# Minibinder design against a Pseudomonas C-type lysozyme inhibitor domain protein

The starting design is a 63-residue minibinder with a long N-terminal loop followed by two helices. Its target is a C-type lysozyme inhibitor domain-containing protein from Pseudomonas sp. PA15(2017). All structures here are computed rather than measured, so read every effect on binding as a prediction.

Target sequence: MPAAALVAACMIQVGCGSAPEERFELPGAGPTEIEKSTYQCEGGTTVAVTYANRGDTSVTLLTPPDEKEVLLVRVIAASGAKYVGDRYEWWTKGDSASYTKYADEEISLQCVETK

Starting binder sequence: MPKKPPKGAPNPDLNKPGPLTKKQQEATKKVLRMYAKKGRKGYSLADALQLAKDYNEAVRKAA

The binder's long loop drapes over the target, with Lys7 forming salt bridges to target Glu35 and Glu113, and Leu14 and Lys16 running beside target Ile76 and Ala77. Helix 1 lies near target Val84, Arg87, Tyr102 and Glu106. Tyr43, in the loop between the helices, reaches target Leu71 and Asp86, while helix 2 covers a nonpolar stretch formed by target Leu71, Val73, Val75, Ile76 and Val84.

A script chooses the mutations and applies each set to the best design so far. Residues belong to the binder unless labeled as the target's.

Variant 1. With p.Leu32Glu, p.Leu51Arg, p.Ala52Lys and p.Val59Ile applied, predicted binding is greatly reduced. No reliable bound structure emerges. Leu32 and Leu51 originally share target Val84, Ala52 faces target Val73, and Val59 touches target Ile76. Three of these nonpolar contacts receive charged side chains, which are probably costly to bury, whereas isoleucine at 59 is a mild change.

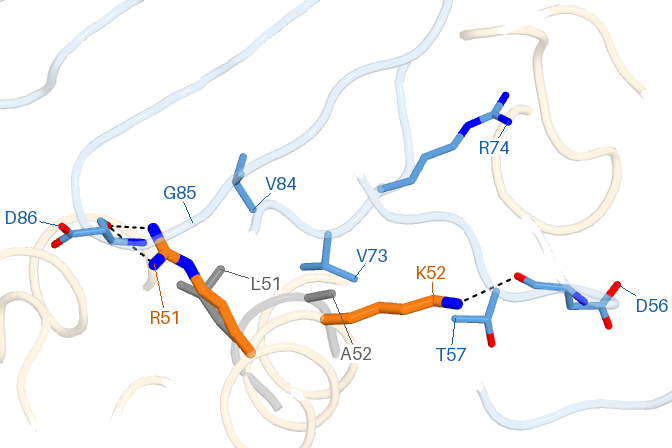
Mutations p.Leu51Arg and p.Ala52Lys near target Val73, Val84 and Gly85, with old side chains gray, new ones orange and target residues blue. In every panel, a dashed line is a polar contact in that particular model; the text follows the consensus of the predictions, so the two can differ.

Variant 2. Here p.Lys16Tyr, p.Ala36Lys, p.Ala48Tyr and p.Tyr55Met sharply lower predicted binding, leaving the binder's placement uncertain. Methionine cannot reproduce the hydrogen bond from Tyr55 to target Lys82. Lysine at 36 would bring positive charge beside target Arg87, and tyrosine at 48 may crowd target Leu71. The part played by position 16, beside target Ile76, cannot be separated out.

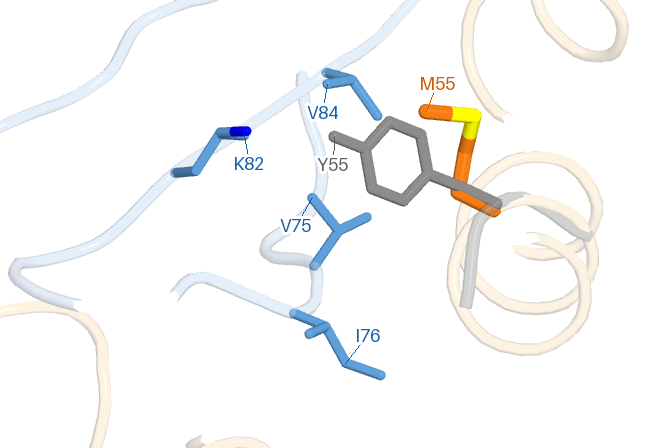
Mutation p.Tyr55Met, overlaid on the earlier pose, with target Val75, Ile76, Lys82 and Val84.

Variant 3. Predicted binding after p.Asn11His, p.Pro19Ala, p.Leu20Phe and p.Lys29Arg is on par with that of the best design so far. His11 preserves the hydrogen bond to the backbone of target Asp56, and Ala19, like proline, only grazes target Ala78. Phe20 gains contact with target Ile76 and Ala77. Arg29 keeps the salt bridge to target Glu106 but leaves target Tyr102, and Ala9 loses its hydrogen bond to target Ser58. Gains and losses may cancel, and the starting design stays.

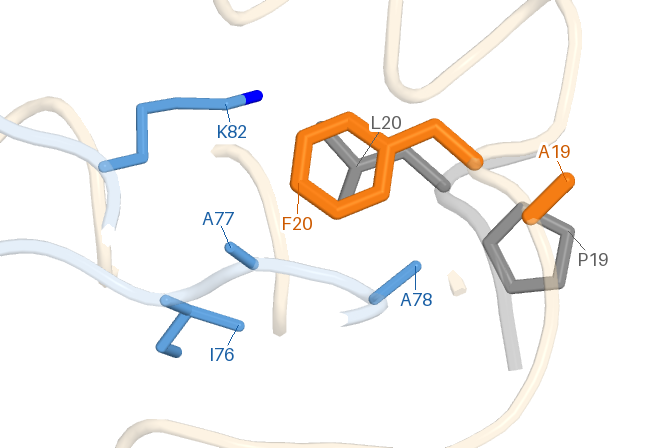
Mutations p.Leu20Phe and p.Pro19Ala with target Ile76, Ala77, Ala78 and Lys82.

Variant 4. With p.Lys29Ile, p.Arg33Pro, p.Leu45Lys and p.Tyr55Asn, the binder is expected to hold the target far less firmly. The model finds no convincing pose. Isoleucine cannot form the salt bridge from Lys29 to target Glu106, and proline may disrupt helix 1. In helix 2, lysine and asparagine are poor substitutes for side chains that cover target Leu71, Val75 and Val84.

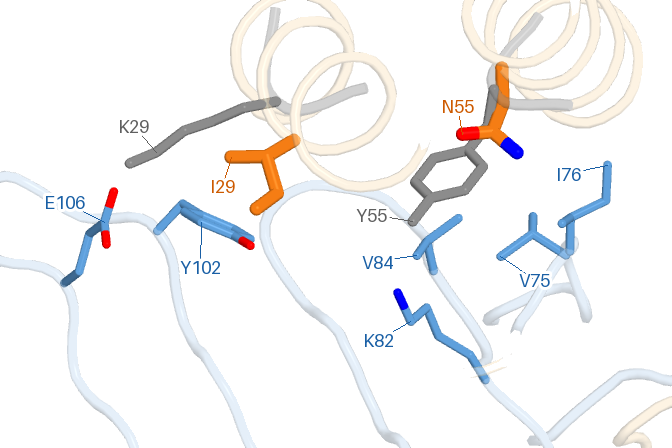
Mutations p.Tyr55Asn and p.Lys29Ile, overlaid on the earlier pose, with target Val75, Lys82, Val84, Tyr102 and Glu106.

Variant 5. Relative to the best design so far, the variant with p.Leu14Tyr, p.Leu32Phe, p.Ala36Asp and p.Ala52Asn is predicted to bind much worse. Its position on the target is unresolved. Aromatic rings may not fit where Leu14 meets target Arg74, Val75 and Ile76, or where Leu32 meets target Val84. Asparagine at 52 would face nonpolar target Val73. Aspartate at 36 could in principle pair with target Arg87, but it favors a helix less than alanine does.

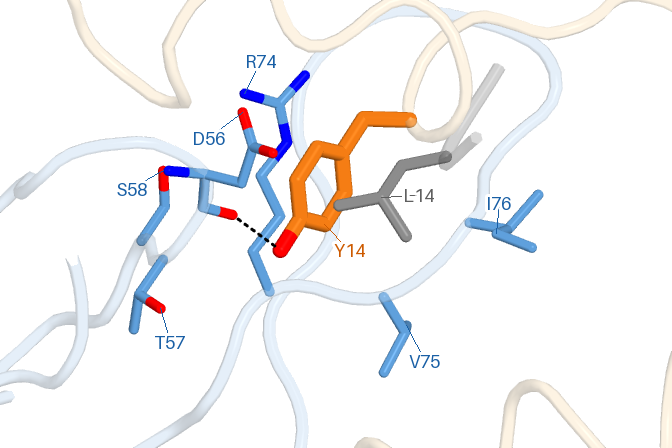
Mutation p.Leu14Tyr with target Asp56, Arg74, Val75 and Ile76.

Variant 6. Consider p.Lys7Ala, p.Leu20Met, p.Ala36Pro and p.Asn56His. Together they badly hurt predicted binding. Ala7 gives up both salt bridges, and other links along the loop disappear, including the backbone hydrogen bond from Leu14 to target Ala77. Pro36 still touches target Arg87 but lacks alanine's backbone bond to it. His56 retains asparagine's contacts and Met20 remains peripheral, so a loosened loop and a strained helix 1 are the likelier causes.

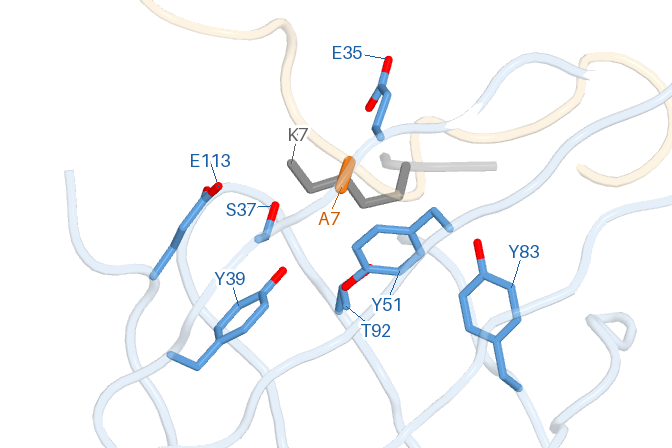
Mutation p.Lys7Ala with target Glu35, Tyr51 and Glu113.

Variant 7. With p.Lys16Tyr, p.Arg40Gly, p.Tyr43Met and p.Leu51Met applied, predicted binding is enhanced. Gly40 removes a positive charge beside target Arg87, and the backbones of Gly40 and Gly42 now hydrogen-bond to target Asp86. Met43 stays against target Gly85 and Asp86, though tyrosine's hydrogen bonds are gone. Tyr16 still meets target Ile76 and Ala77, and Met51 still covers target Val84 and Gly85. Less repulsion and a better-seated connecting loop may explain the gain, although no mutation is tested alone. All four are carried forward.

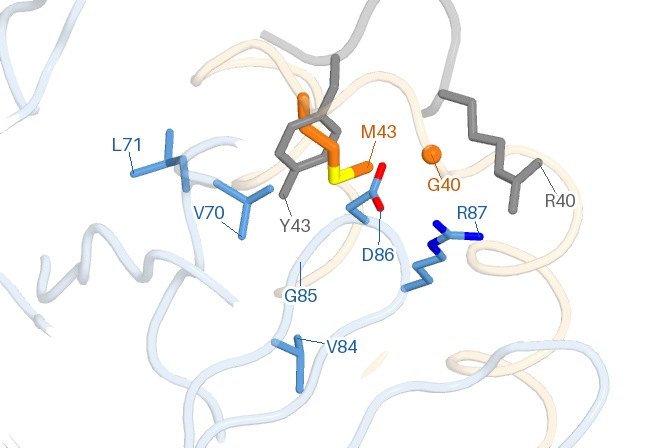
Mutations p.Tyr43Met and p.Arg40Gly with target Leu71, Gly85, Asp86 and Arg87.

Variant 8. Here p.Lys7Arg, p.Leu32Val, p.Ala36Ile and p.Asn56Leu greatly lower predicted binding. The binder shifts, and Arg7, despite its positive charge, forms neither of lysine's salt bridges. The shorter Val32 loses target Val84 and Tyr102, Ile36 also leaves target Tyr102, and Leu56 retains only target Ile76. Two beta-branched side chains may seat helix 1 poorly.

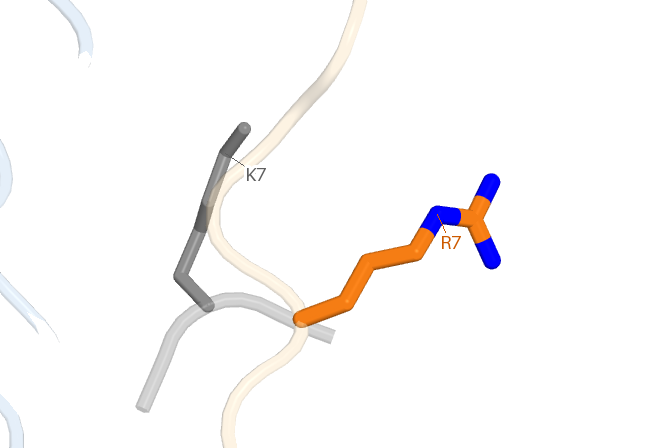
Mutation p.Lys7Arg, with the old binder overlaid on the new pose and no target residue near enough to draw.

Variant 9. Predicted binding after p.Lys7Asn, p.Ala9Val, p.Leu14Gln and p.Tyr55Ala is far worse than that of the best design so far. No dependable complex is obtained. The loop loses the charge that pairs with target Glu35 and Glu113, gains bulk near target Asn53, and turns polar against target Val75 and Ile76. Alanine at 55 also removes the ring over target Val84, so several anchors probably weaken at once.

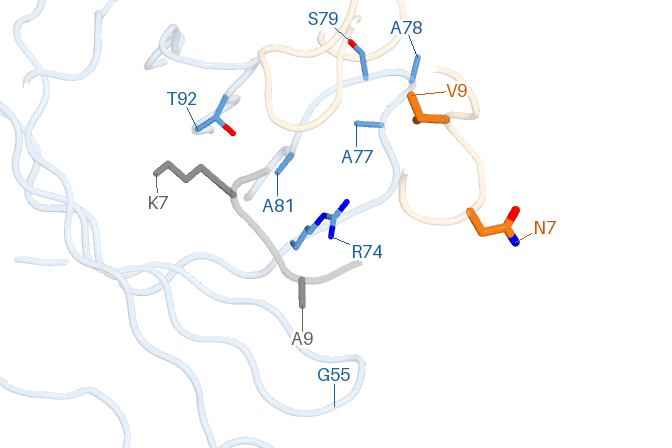
Mutations p.Lys7Asn and p.Ala9Val, overlaid on the earlier pose, with target Arg74, Ala77 and Ala81.

Variant 10. With p.Lys7Asn, p.Gly40Arg, p.Ala48Trp and p.Met51Phe, the modeled binder holds the target much less firmly. Asn7 touches target Tyr51 but cannot form salt bridges, and restoring Arg40 forfeits the backbone bond to target Asp86. Trp48 spreads from target Leu71 onto Val73 and Gly85, while Phe51 keeps only target Val84. Lys29 loses target Tyr102 and Glu106, suggesting that the added bulk may displace helix 1.

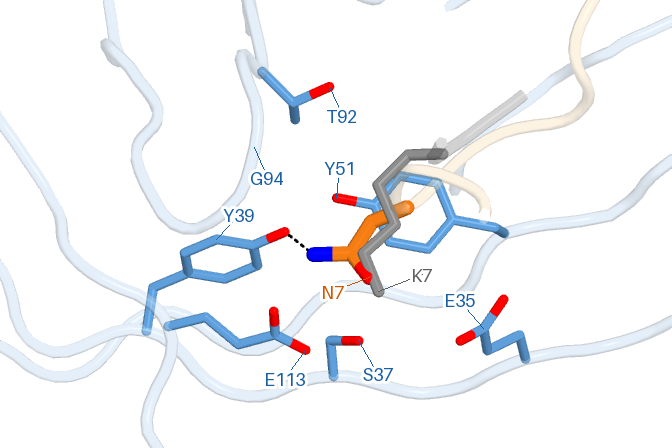
Mutation p.Lys7Asn with target Glu35, Ser37, Tyr51 and Glu113.

Variant 11. Relative to the best design so far, the variant with p.Lys7Ser, p.Gly39Asn, p.Gly42Thr and p.Met51Tyr is predicted to bind worse. Ser7 merely brushes target Asn53, and Ala9 loses its hydrogen bonds to target Asn53 and Ser58. Asn39 and Thr42 lose contact with target Asp86, perhaps because the turn needs glycine's flexibility. Tyr51 keeps methionine's contacts and adds target Asp86, apparently without making up the difference.

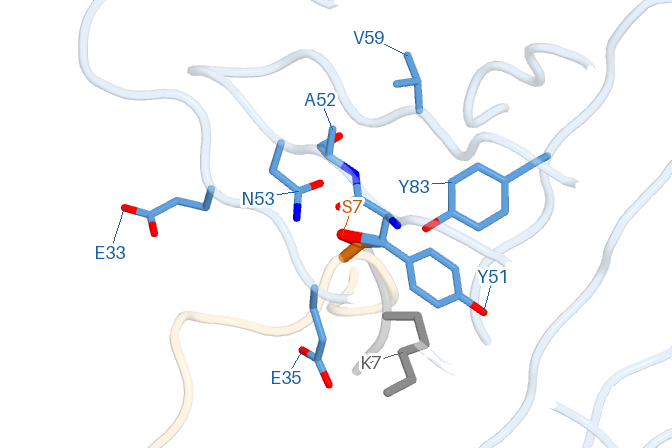
Mutation p.Lys7Ser with target Glu35, Tyr51 and Asn53.

Variant 12. Consider p.Lys3Pro, p.Pro10Ala, p.Leu32Met and p.Asn56Ile. Together they help predicted binding. Ile56 gives up a hydrogen bond to the backbone of target Ile76 but offers a nonpolar side chain to target Val75 and Ile76. Met32 keeps leucine's contacts with target Val84 and Tyr102. Elsewhere, Ala36 and Gly39 gain backbone bonds to target Arg87, and Tyr55 reaches target Ile76. A closer fit is plausible, though positions 3 and 10, which make no lasting target contact, could contribute indirectly. All four are carried forward.

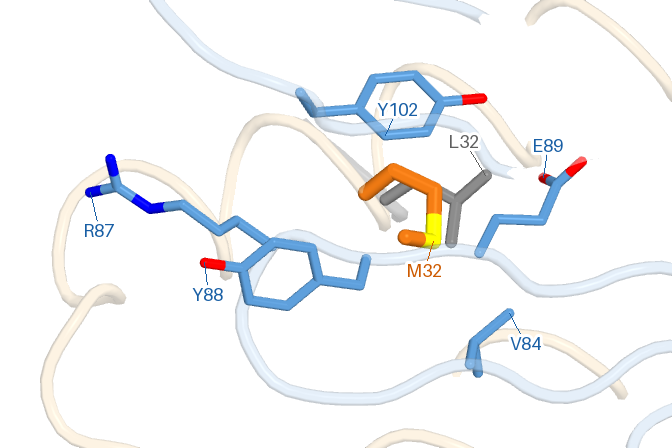
Mutation p.Leu32Met with target Val84, Arg87 and Tyr102.

Variant 13. With p.Lys7Ser, p.Tyr16Arg, p.Ala52Asp and p.Arg60Trp applied, predicted binding falls steeply, and no credible pose remains. Serine removes the salt bridges at position 7, while aspartate would bury a charge against target Val73. Both are likelier culprits than position 16, which held a positive residue at the start, or position 60, which only skims target Ile76.

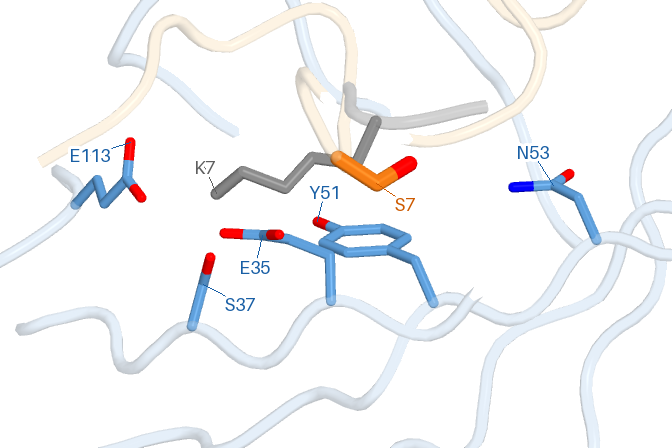
Mutation p.Lys7Ser with target Glu35, Ser37 and Glu113.

Variant 14. Here p.Pro5Tyr, p.Gly40Leu, p.Met43Leu and p.Leu45Ile lower predicted binding. Tyr5 adds only a glancing contact with target Ser58. Leu43 moves from target Gly85 and Asp86 to target Phe24, Val70 and Leu71, and Ile45 loses target Leu26. Leu40 keeps its backbone bond to target Asp86, but Gly39 and Gly42 lose their bonds to the target. The new nonpolar contacts seem not to compensate for disturbing this turn.

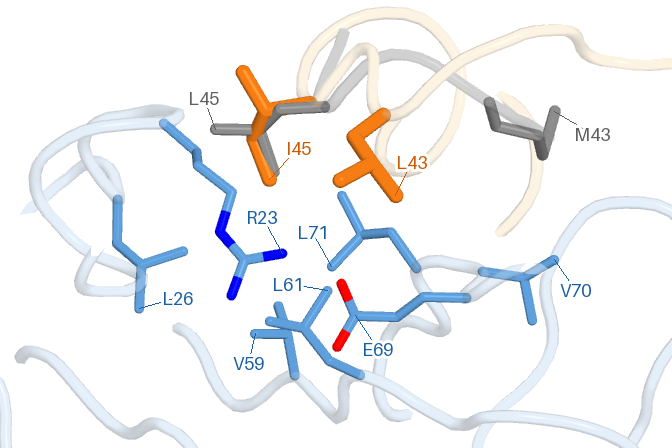
Mutations p.Leu45Ile and p.Met43Leu with target Leu26, Val70 and Leu71.

Variant 15. Predicted binding after p.Asn11Phe, p.Leu14Ala, p.Gly39Arg and p.Ala48Glu is far below that of the best design so far. The binder cannot be placed reliably. Phenylalanine has no polar group for the backbone of target Asp56, and alanine likely leaves a gap against target Val75 and Ile76. Arginine at 39 could repel target Arg87, while glutamate at 48 would face nonpolar target Leu71.

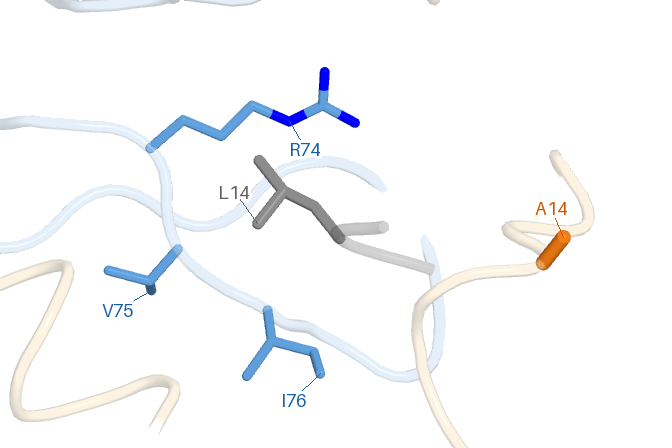
Mutation p.Leu14Ala, overlaid on the earlier pose, with target Arg74, Val75 and Ile76.

Variant 16. With p.Asn15Gln, p.Tyr16Glu, p.Thr28Ser and p.Met51Gln, the binder is expected to grip the target far more weakly. The model settles on no clear arrangement. Positions 15 and 28 contribute little direct contact. The likelier problem is replacing the side chains against target Ile76 and Val84 with glutamate and glutamine, which prefer water.

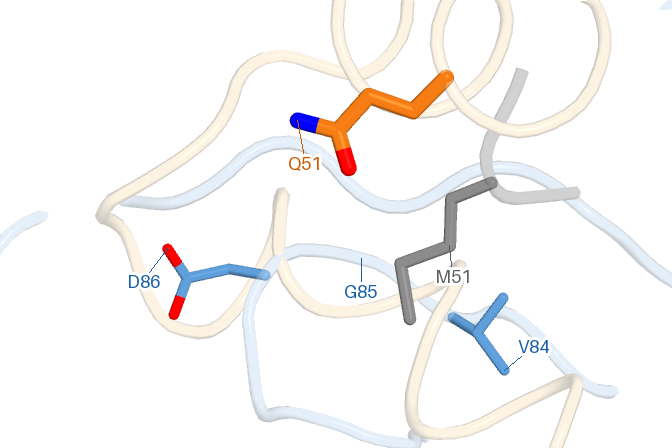
Mutation p.Met51Gln, overlaid on the earlier pose, with target Val84, Gly85 and Asp86.

Variant 17. Relative to the best design so far, the variant with p.Gly18Asn, p.Lys29Arg, p.Val59Leu and p.Arg60Asp is predicted to bind much worse. No trustworthy pose results, and the earlier contacts do not readily explain why. Arg29 reaches target Glu106 in variant 3, leucine at 59 remains nonpolar beside target Ile76, and Gly18 and Arg60 lie at the edge of the interface.

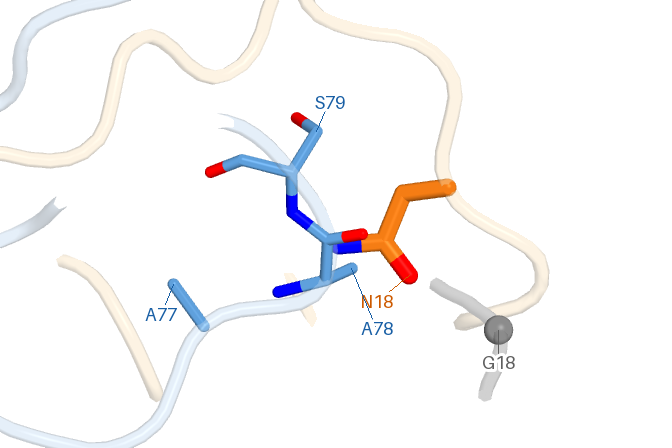
Mutation p.Gly18Asn, overlaid on the earlier pose, with target Ala77, Ala78 and Ser79.

The best design overall is variant 12, which also carries the mutations of variant 7. It is predicted to bind far better than the starting design, and its interface is modeled with confidence.

Final binder sequence: MPPKPPKGAANPDLNYPGPLTKKQQEATKKVMRMYAKKGGKGMSLADALQMAKDYIEAVRKAA

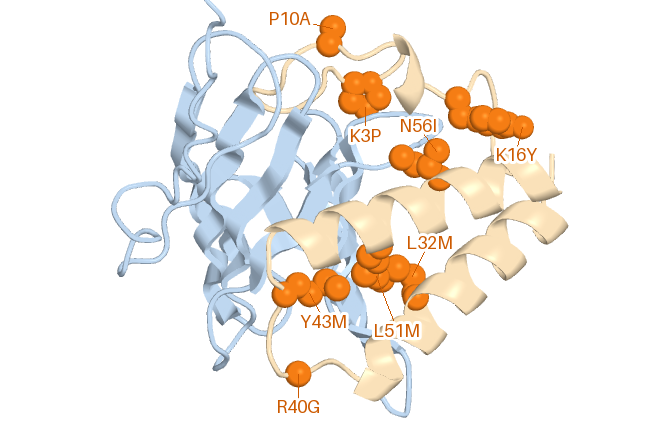
The final complex, with the target pale blue, the binder pale orange and side chains that differ from the start as orange spheres.

Because mutations always come in groups, the preferences at individual positions are inferences. The predictions favor nonpolar cover over the target's Leu71, Val73, Val75, Ile76 and Val84. Small alanines at 48 and 52, flexible methionines at 32 and 51, and Leu45, Ile56 and Val59 provide it. Tyr55 adds both an aromatic surface and a hydrogen bond to target Lys82.

In the long loop, the predictions favor Lys7 between target Glu35 and Glu113, a hydrogen-bonding residue at 11, and Leu14 and Tyr16 against target Ile76. Beside target Asp86 and Arg87, they favor a compact Ala36 and a glycine-rich turn at 39, 40 and 42 that binds through its backbone, followed by Met43. Lys29 and Arg33 complement target Glu106.

The predictions argue against burying charges on the nonpolar patch, putting large rings at 48, introducing proline into helix 1, placing positive side chains beside target Arg87, or replacing Lys7, Leu14 or Tyr55.